Side-chain substitutions in a minibinder for a Pseudomonadaceae sporulation protein

The target is a sporulation protein from Pseudomonadaceae, possibly a single domain of it: MRWLFLLLLMLNAFFYIQHQHRLPLAPVEVQSPESRVGESIRLLSESQAGGDGQREETCLFLGGIDSEAALLDLRQRLLSLDIDSNVLGLDSVSGEDFWVYLPPLGSRPASLQQLRELQARNVDGYIIAEGDLANGISLGIFPRKADVDRLLARLQELGYEPGVRTLPRLHRKFWLRISPESRRLVSPEVLAIVLAAVPGVQSEQMPCKGIATESGFE

The starting minibinder is: EKILKKIKIKKLKKKIKSYIRQMEILKSFYNSTYDPETKKIIEILMKSNKEYFKEIIKEALKELE

Predicted structure:
Amino acid sequence: MRWLFLLLLMLNAFFYIQHQHRLPLAPVEVQSPESRVGESIRLLSESQAGGDGQREETCLFLGGIDSEAALLDLRQRLLSLDIDSNVLGLDSVSGEDFWVYLPPLGSRPASLQQLRELQARNVDGYIIAEGDLANGISLGIFPRKADVDRLLARLQELGYEPGVRTLPRLHRKFWLRISPESRRLVSPEVLAIVLAAVPGVQSEQMPCKGIATESGFE
Amino acid sequence: EKILKKIKIKKLKKKIKSYIRQMEILKSFYNSTYDPETKKIIEILMKSNKEYFKEIIKEALKELE
Repeated sequence: MRWLFLLLLMLNAFFYIQHQHRLPLAPVEVQSPESRVGESIRLLSESQAGGDGQREETCLFLGGIDSEAALLDLRQRLLSLDIDSNVLGLDSVSGEDFWVYLPPLGSRPASLQQLRELQARNVDGYIIAEGDLANGISLGIFPRKADVDRLLARLQELGYEPGVRTLPRLHRKFWLRISPESRRLVSPEVLAIVLAAVPGVQSEQMPCKGIATESGFE
Repeated sequence: EKILKKIKIKKLKKKIKSYIRQMEILKSFYNSTYDPETKKIIEILMKSNKEYFKEIIKEALKELE
């Protein structure tokens, strides 16, 4: 009888893990929380053409979307209009996450005892296997500072000394940088057609060279 | 004796559920960031969670032997 219980638990755990493994790499293509639009226009800052002596030019960038495939379709549409562009992946900050941990004690058995004490108080965690915090305790990654602050306060009341690391959530967005020679071909009329054809596409003016480019290229 | 085994099985189910949930959270964060340093930290945490889970399973099997 005991072996039947073990087999059932193992099969359930195995199937549960397989289901998790299979199903959900559905990314969070979440909710497009866009504050778009109203500011799609930095028109007022565009100024000043005609001056000499400024070497850094601004370029028109179209995109800001998550799908490289959709961006390549947009690029082909622009090419059919004789508008040349380069594909770039730019990292955008989409938020911050907070990793809460307890520093390692003097030995792994001591940290395991600390973890058992936390679990008895309904605080979940696991031992950190490697890195600069090896044999410490990870208490998880949290998206909200308020939840972190509450957890930190509770741990400090219980006599622990937790640490927090802020992890930037960098999200890669794909952009087309319109070549300066083709910029004249991007009239407001053309831009309106292009933006209407691909949902979520934005336009921005940014320095032609300065953004995290230069790392080899595509 | 039978009550004690029910309690141990219930505790084991809870731990399995917790660690599966934590792994889902780690995978979600892994897929939502492109920062290479953050990805490296998340890989370490996923490995750490998995190794701790293996220890829990080994201990549970030993106890029911």

All structures and binding effects here are model predictions, and experiments might show otherwise.

What happens when binder Asn49, which rests against target Tyr126, and Glu51, which grazes target Ala129, both change to Tyr? The variant is a poorer predicted binder, so the starting sequence remains the working design. The new rings touch those same residues, but the pose shifts and binder Gln22 loses Tyr126, perhaps because the added bulk crowds this patch.

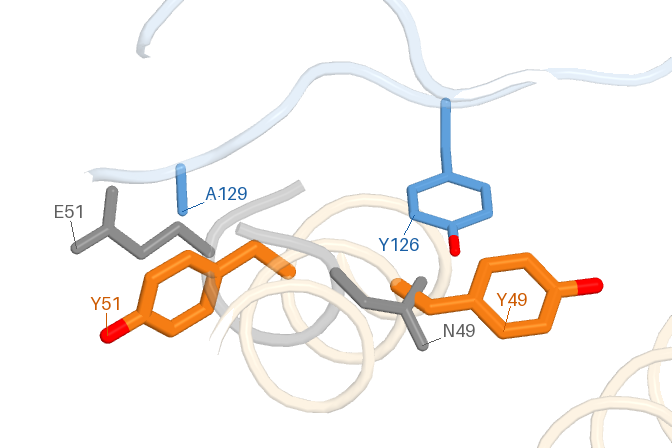
Asn49 to Tyr and Glu51 to Tyr, with old side chains gray, new ones orange, and target Tyr126 and Ala129 blue. Each close-up shows one of several predicted models, with close polar atoms joined by dashes; the text counts only contacts that most of the models share.

How does the binder respond to Ile9 to Val with Ser48 to Ala? Ile9 has no lasting target contact, while Ser48 nestles against target Tyr126, Ile128 and Ala129 and hydrogen-bonds to the Ala129 backbone. The pair is computed to be strongly unfavorable, yields no reliable pose and is dropped. Losing the serine hydroxyl is the likelier cause, though it is not tested alone.

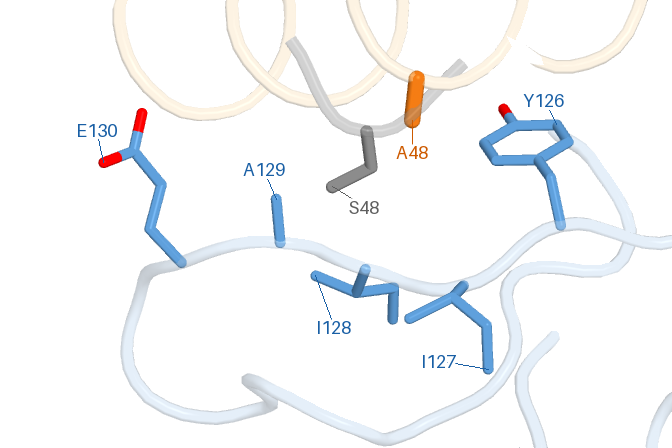
Ser48 to Ala, with target residues Tyr126 through Glu130.

What about Ser32 to Gly, at a residue brushing target Arg169 and Leu170, together with Thr38 to Ser, at one lying against target Leu167? This is predicted to boost binding and becomes the working design. Both positions keep their contacts, while binder Phe29 gains target Pro143 and binder Asp35 gains target Pro168. Smaller residues may let the region around the binder's loop settle closer.

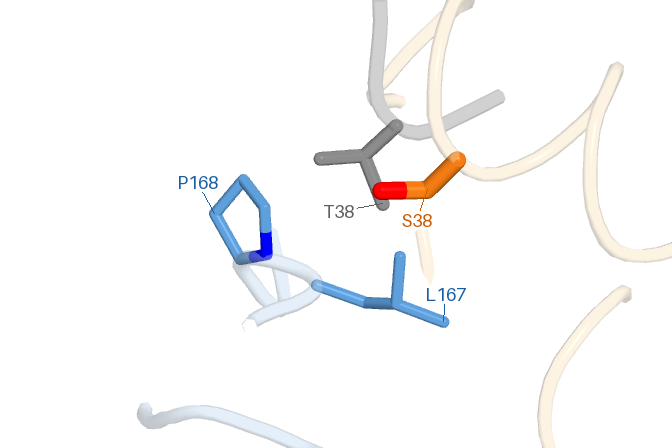
Thr38 to Ser, with target Leu167 and Pro168.

Next, what comes of Asn31 to Asp and Tyr34 to Phe? Asn31 is clear of the target; Tyr34 leans on target Leu170 and Arg172 and forms a backbone-to-backbone hydrogen bond with Leu170. Predicted binding is about unchanged, and the working design stands. Phe34 keeps these contacts and adds target His171, while binder Asp35 loses Pro168 in a shifted pose. The tyrosine hydroxyl appears dispensable.

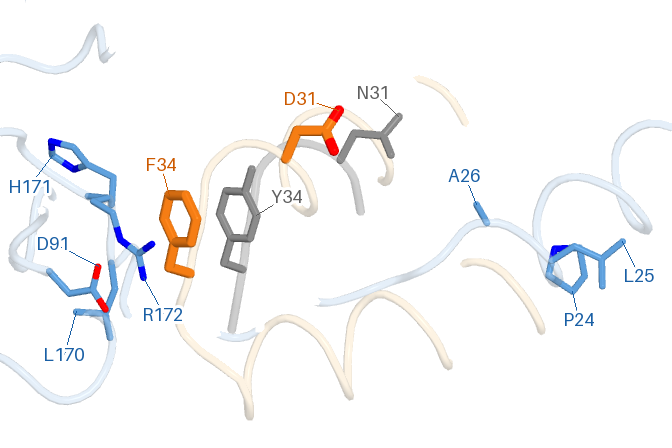
Tyr34 to Phe and Asn31 to Asp, with target residues including Asp91, Leu170, His171 and Arg172.

Suppose the substitutions are Tyr34 to Ser, at that same loop position, and Asp35 to Ser, where the binder meets target Pro168 and Leu170. What follows? The variant is a better predicted binder and takes over as the working design. Ser34 keeps the backbone pairing and adds hydrogen bonds to target Asp91 and the backbones of Leu170 and Arg172. Ser35 retains the old contacts, and as the pose shifts, binder Thr33 and Ile41 gain target Arg169 and Leu167, respectively. A short hydroxyl side chain plausibly reaches polar partners that a ring cannot, although either serine could contribute.

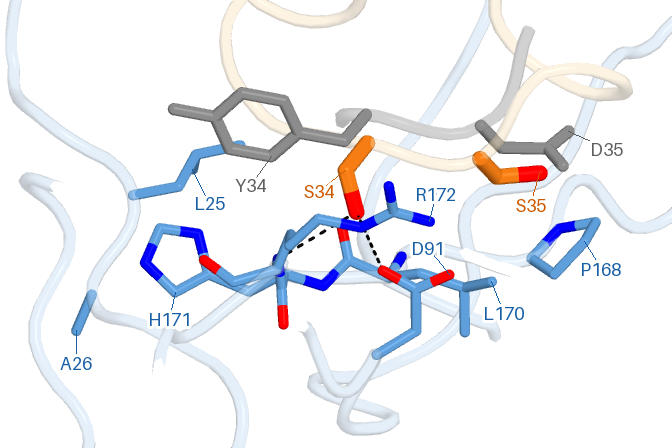
Tyr34 to Ser and Asp35 to Ser, with target residues including Asp91, Pro168, Leu170 and Arg172.

What is the effect of Ser18 to Phe with Ile57 to Pro? Ser18 hydrogen-bonds to target Asp124, and Ile57 has no steady partner on the target. The combination is predicted to diminish binding sharply and is discarded. Phe18 lies against Asp124 and Gly125, and the shifted binder engages target Gly125 and Tyr126 through Tyr19. However, binder Gln22 loses its bond to Asp124, Phe29 loses target Phe142, and Ser35 loses Pro168. Proline probably distorts the second helix, and the bulky ring may add strain.

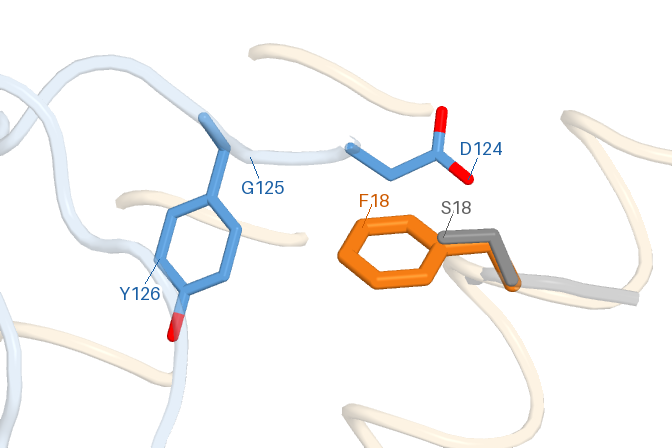
Ser18 to Phe, with target Asp124, Gly125 and Tyr126 and the old binder overlaid on the new pose.

How do Ser18 to Ala and Glu55 to Ser fare, given that the old residues hydrogen-bond to target Asp124 and form a salt bridge with target Arg108, respectively? They are predicted to be harmless, with no real gain, and are not kept. Both interactions disappear, as does binder Gln22's bond to Asp124, while binder Lys14 gains a hydrogen bond to target Asn122. The lost links may be worth little, or the new one may compensate.

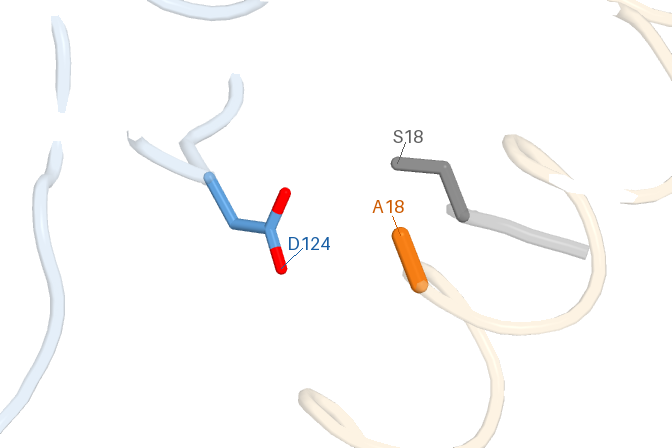
Ser18 to Ala, with target Asp124.

Binder Leu26 touches target Ile141, and Leu45 sits among target Trp99, Tyr126 and Ile141. What do Leu26 to Ile and Leu45 to Tyr do? They are predicted to be very harmful, leave the binder's placement uncertain and are rejected. Tyrosine may be too large and polar for this hydrophobic patch, though isoleucine's different branching could also matter.

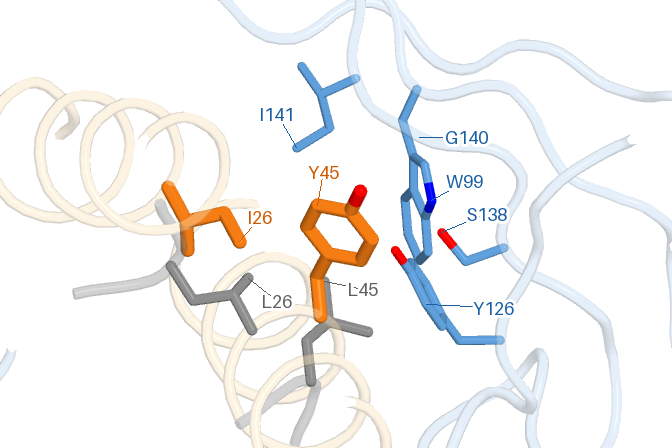
Leu45 to Tyr and Leu26 to Ile, with target residues including Trp99, Tyr126 and Ile141.

What results from Ser18 to Arg, again at the partner of target Asp124, plus Lys54 to Ile, away from the interface? The computed effect is about neutral, so neither is adopted. Arg18 forms a salt bridge with Asp124 in a shifted pose, and Ile54 makes no lasting contact. Water may compete for the new charge pair, limiting its value.

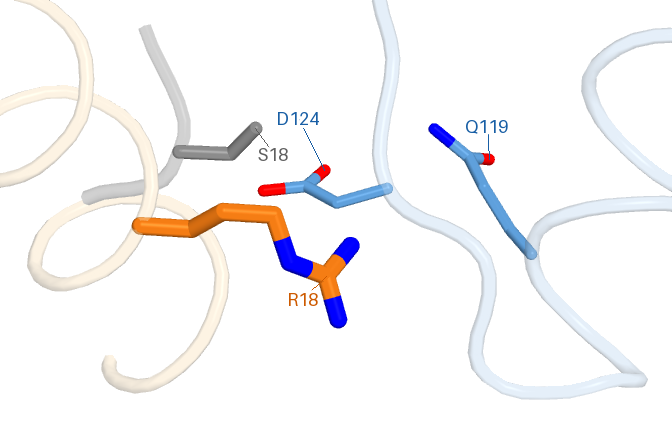
Ser18 to Arg, with target Gln119 and Asp124.

Consider Leu26 to Phe, beside target Ile141, with Ile41 to Asp, at a residue pressed against target Trp99 and Leu167. How does the variant do? It is a far poorer predicted binder, has no dependable pose and is set aside. Burying a carboxylate among nonpolar groups is probably costly. Still, both variants that replace Leu26 do badly, so that position may share responsibility.

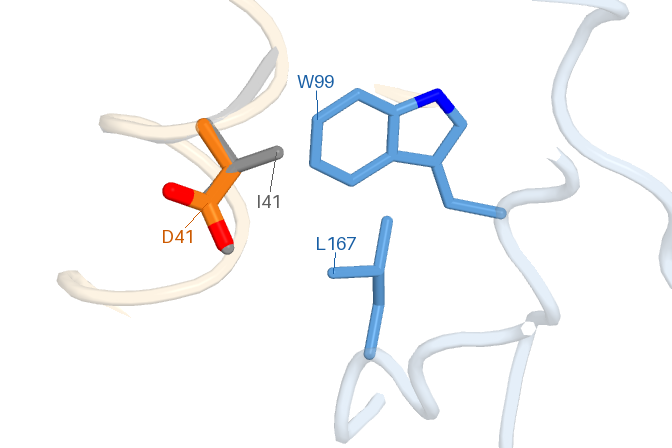
Ile41 to Asp, with target Trp99 and Leu167 and the variant overlaid on the earlier design's pose.

Neither Lys27 nor Lys39 of the binder steadily touches the target. What follows from Lys27 to Ile and Lys39 to Arg? Predicted binding hardly moves, and the working design stays. The pose shifts and Ile27 meets target Gln18, a contact apparently too peripheral to count, while Arg39 finds no partner.

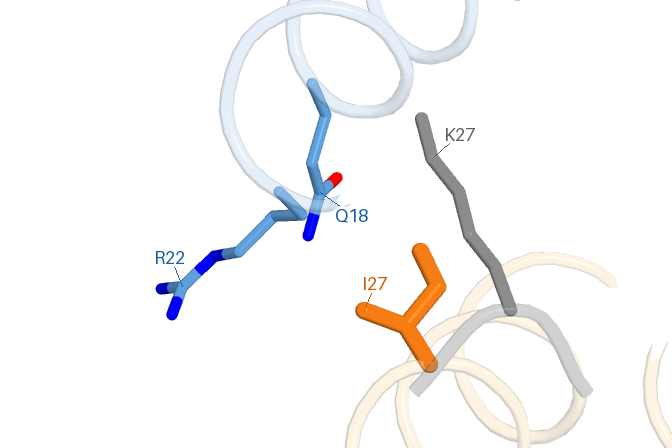
Lys27 to Ile, with target Gln18 and Arg22.

What happens with Glu24 to Leu, at a residue without a regular target contact, alongside Asn49 to Tyr, next to target Tyr126? The pair is computed to be unfavorable and is left behind. Leu24 gains no contact and Tyr49 still touches Tyr126, but the binder shifts: Ser18 and Gln22 lose their bonds to target Asp124, and Leu26 loses target Ile141. Since both variants carrying Tyr49 fare worse, crowding there is a reasonable inference.

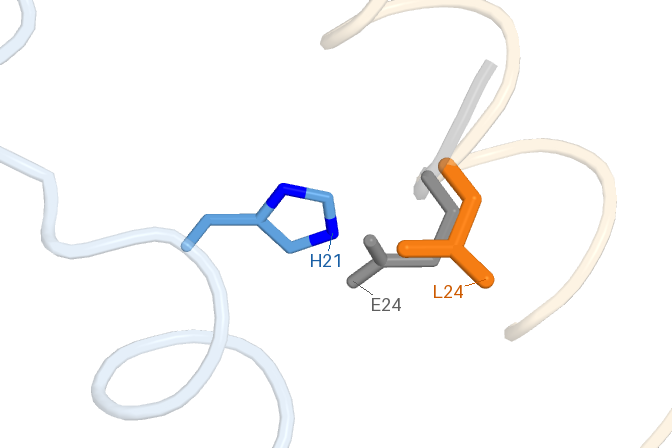
Glu24 to Leu, with target His21 and the old binder overlaid on the new pose.

And how about Lys14 to Arg, where the binder skims target Asn122, with Leu61 to Ile, off the interface? These are predicted to make little difference and are not carried forward. The pose shifts, but neither new residue holds a target contact, which likely explains the flat result.

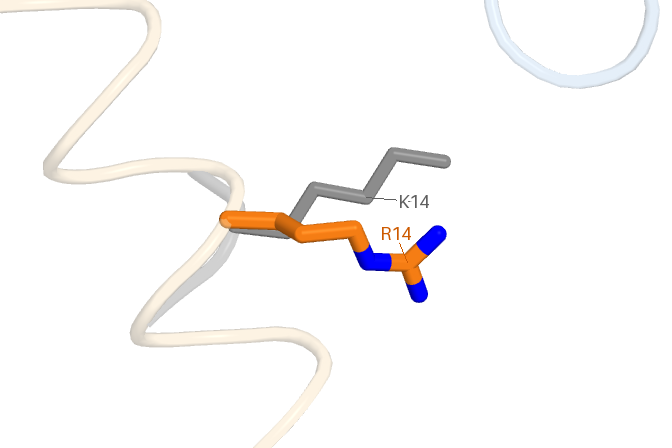
Lys14 to Arg, with the old binder overlaid on the new pose and no target residue near enough to draw.

What is the outcome of Glu24 to Asp, at that non-contacting position, and Ile25 to Met, at a residue just reaching target Ile141? The variant is computed to be roughly equivalent, so the working design holds. Asp24 remains free and Met25 only brushes Ile141, suggesting that similar chemistry is tolerated at the margin.

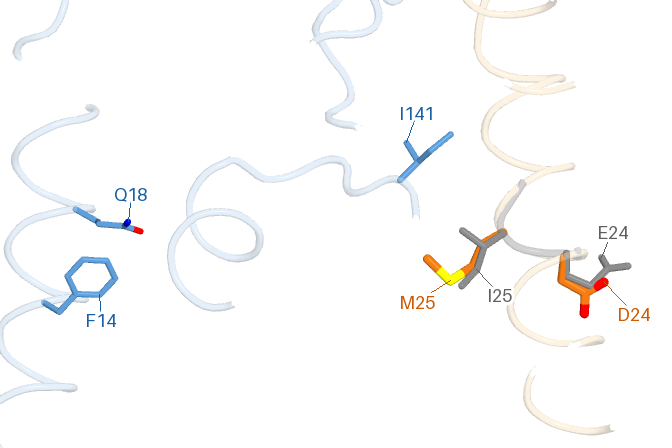
Ile25 to Met and Glu24 to Asp, with target Phe14, Gln18 and Ile141.

Binder Ile20 lightly touches target Ile17, while Glu24 has no target partner. What do Ile20 to Met and Glu24 to Lys bring? They are predicted to be harmless but no improvement, and are not retained. Neither new residue engages the target steadily, which may be why even a charge reversal passes unnoticed.

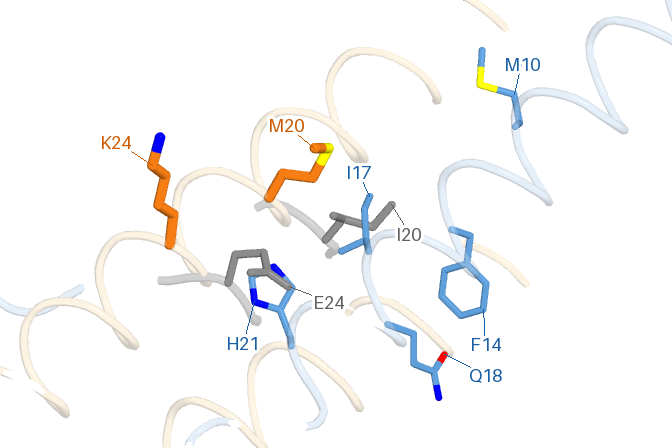
Ile20 to Met and Glu24 to Lys, with target residues including Phe14, Ile17 and His21.

The best design overall, a better predicted binder than the start with a confidently modelled interface, carries Ser32 to Gly, Tyr34 to Ser, Asp35 to Ser and Thr38 to Ser: EKILKKIKIKKLKKKIKSYIRQMEILKSFYNGTSSPESKKIIEILMKSNKEYFKEIIKEALKELE

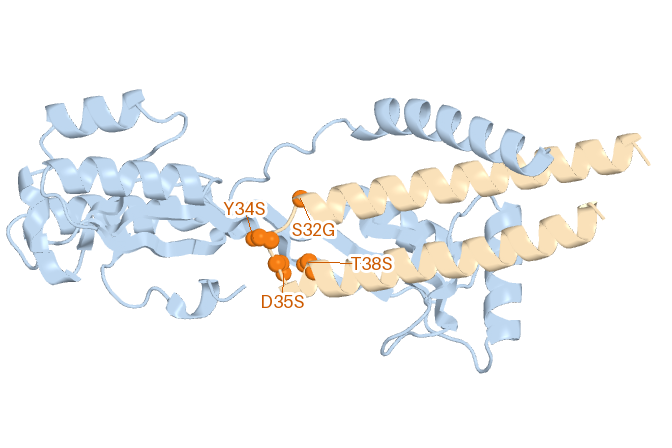
The final complex, with the target pale blue, the binder pale orange and side chains that differ from the start as orange spheres.

For this target, the predictions favor a hydrophobic center, with binder Leu26, Phe29, Ile41 and Leu45 covering target Trp99, Tyr126, Ile141 and Leu167. Beside it, they favor Ser48, bonded to the target Ala129 backbone, and the compact Asn49. Binder Tyr52 also sits against target Leu112 and Leu115 and hydrogen-bonds to Gln119, though no variant tests it.

In and around the binder's loop, the predictions favor small residues: Gly32, Ser34, Ser35 and Ser38. These accompany a hydrogen-bond network with target Asp91 and the backbones of Pro168, Leu170 and Arg172. Binder positions 18, 24 and 55 appear more forgiving. Because every substitution comes paired, the cautions are inferences: avoid charge at binder position 41, bulky rings at 45 and 49, replacing Leu26, removing the Ser48 hydroxyl, and proline within the second helix.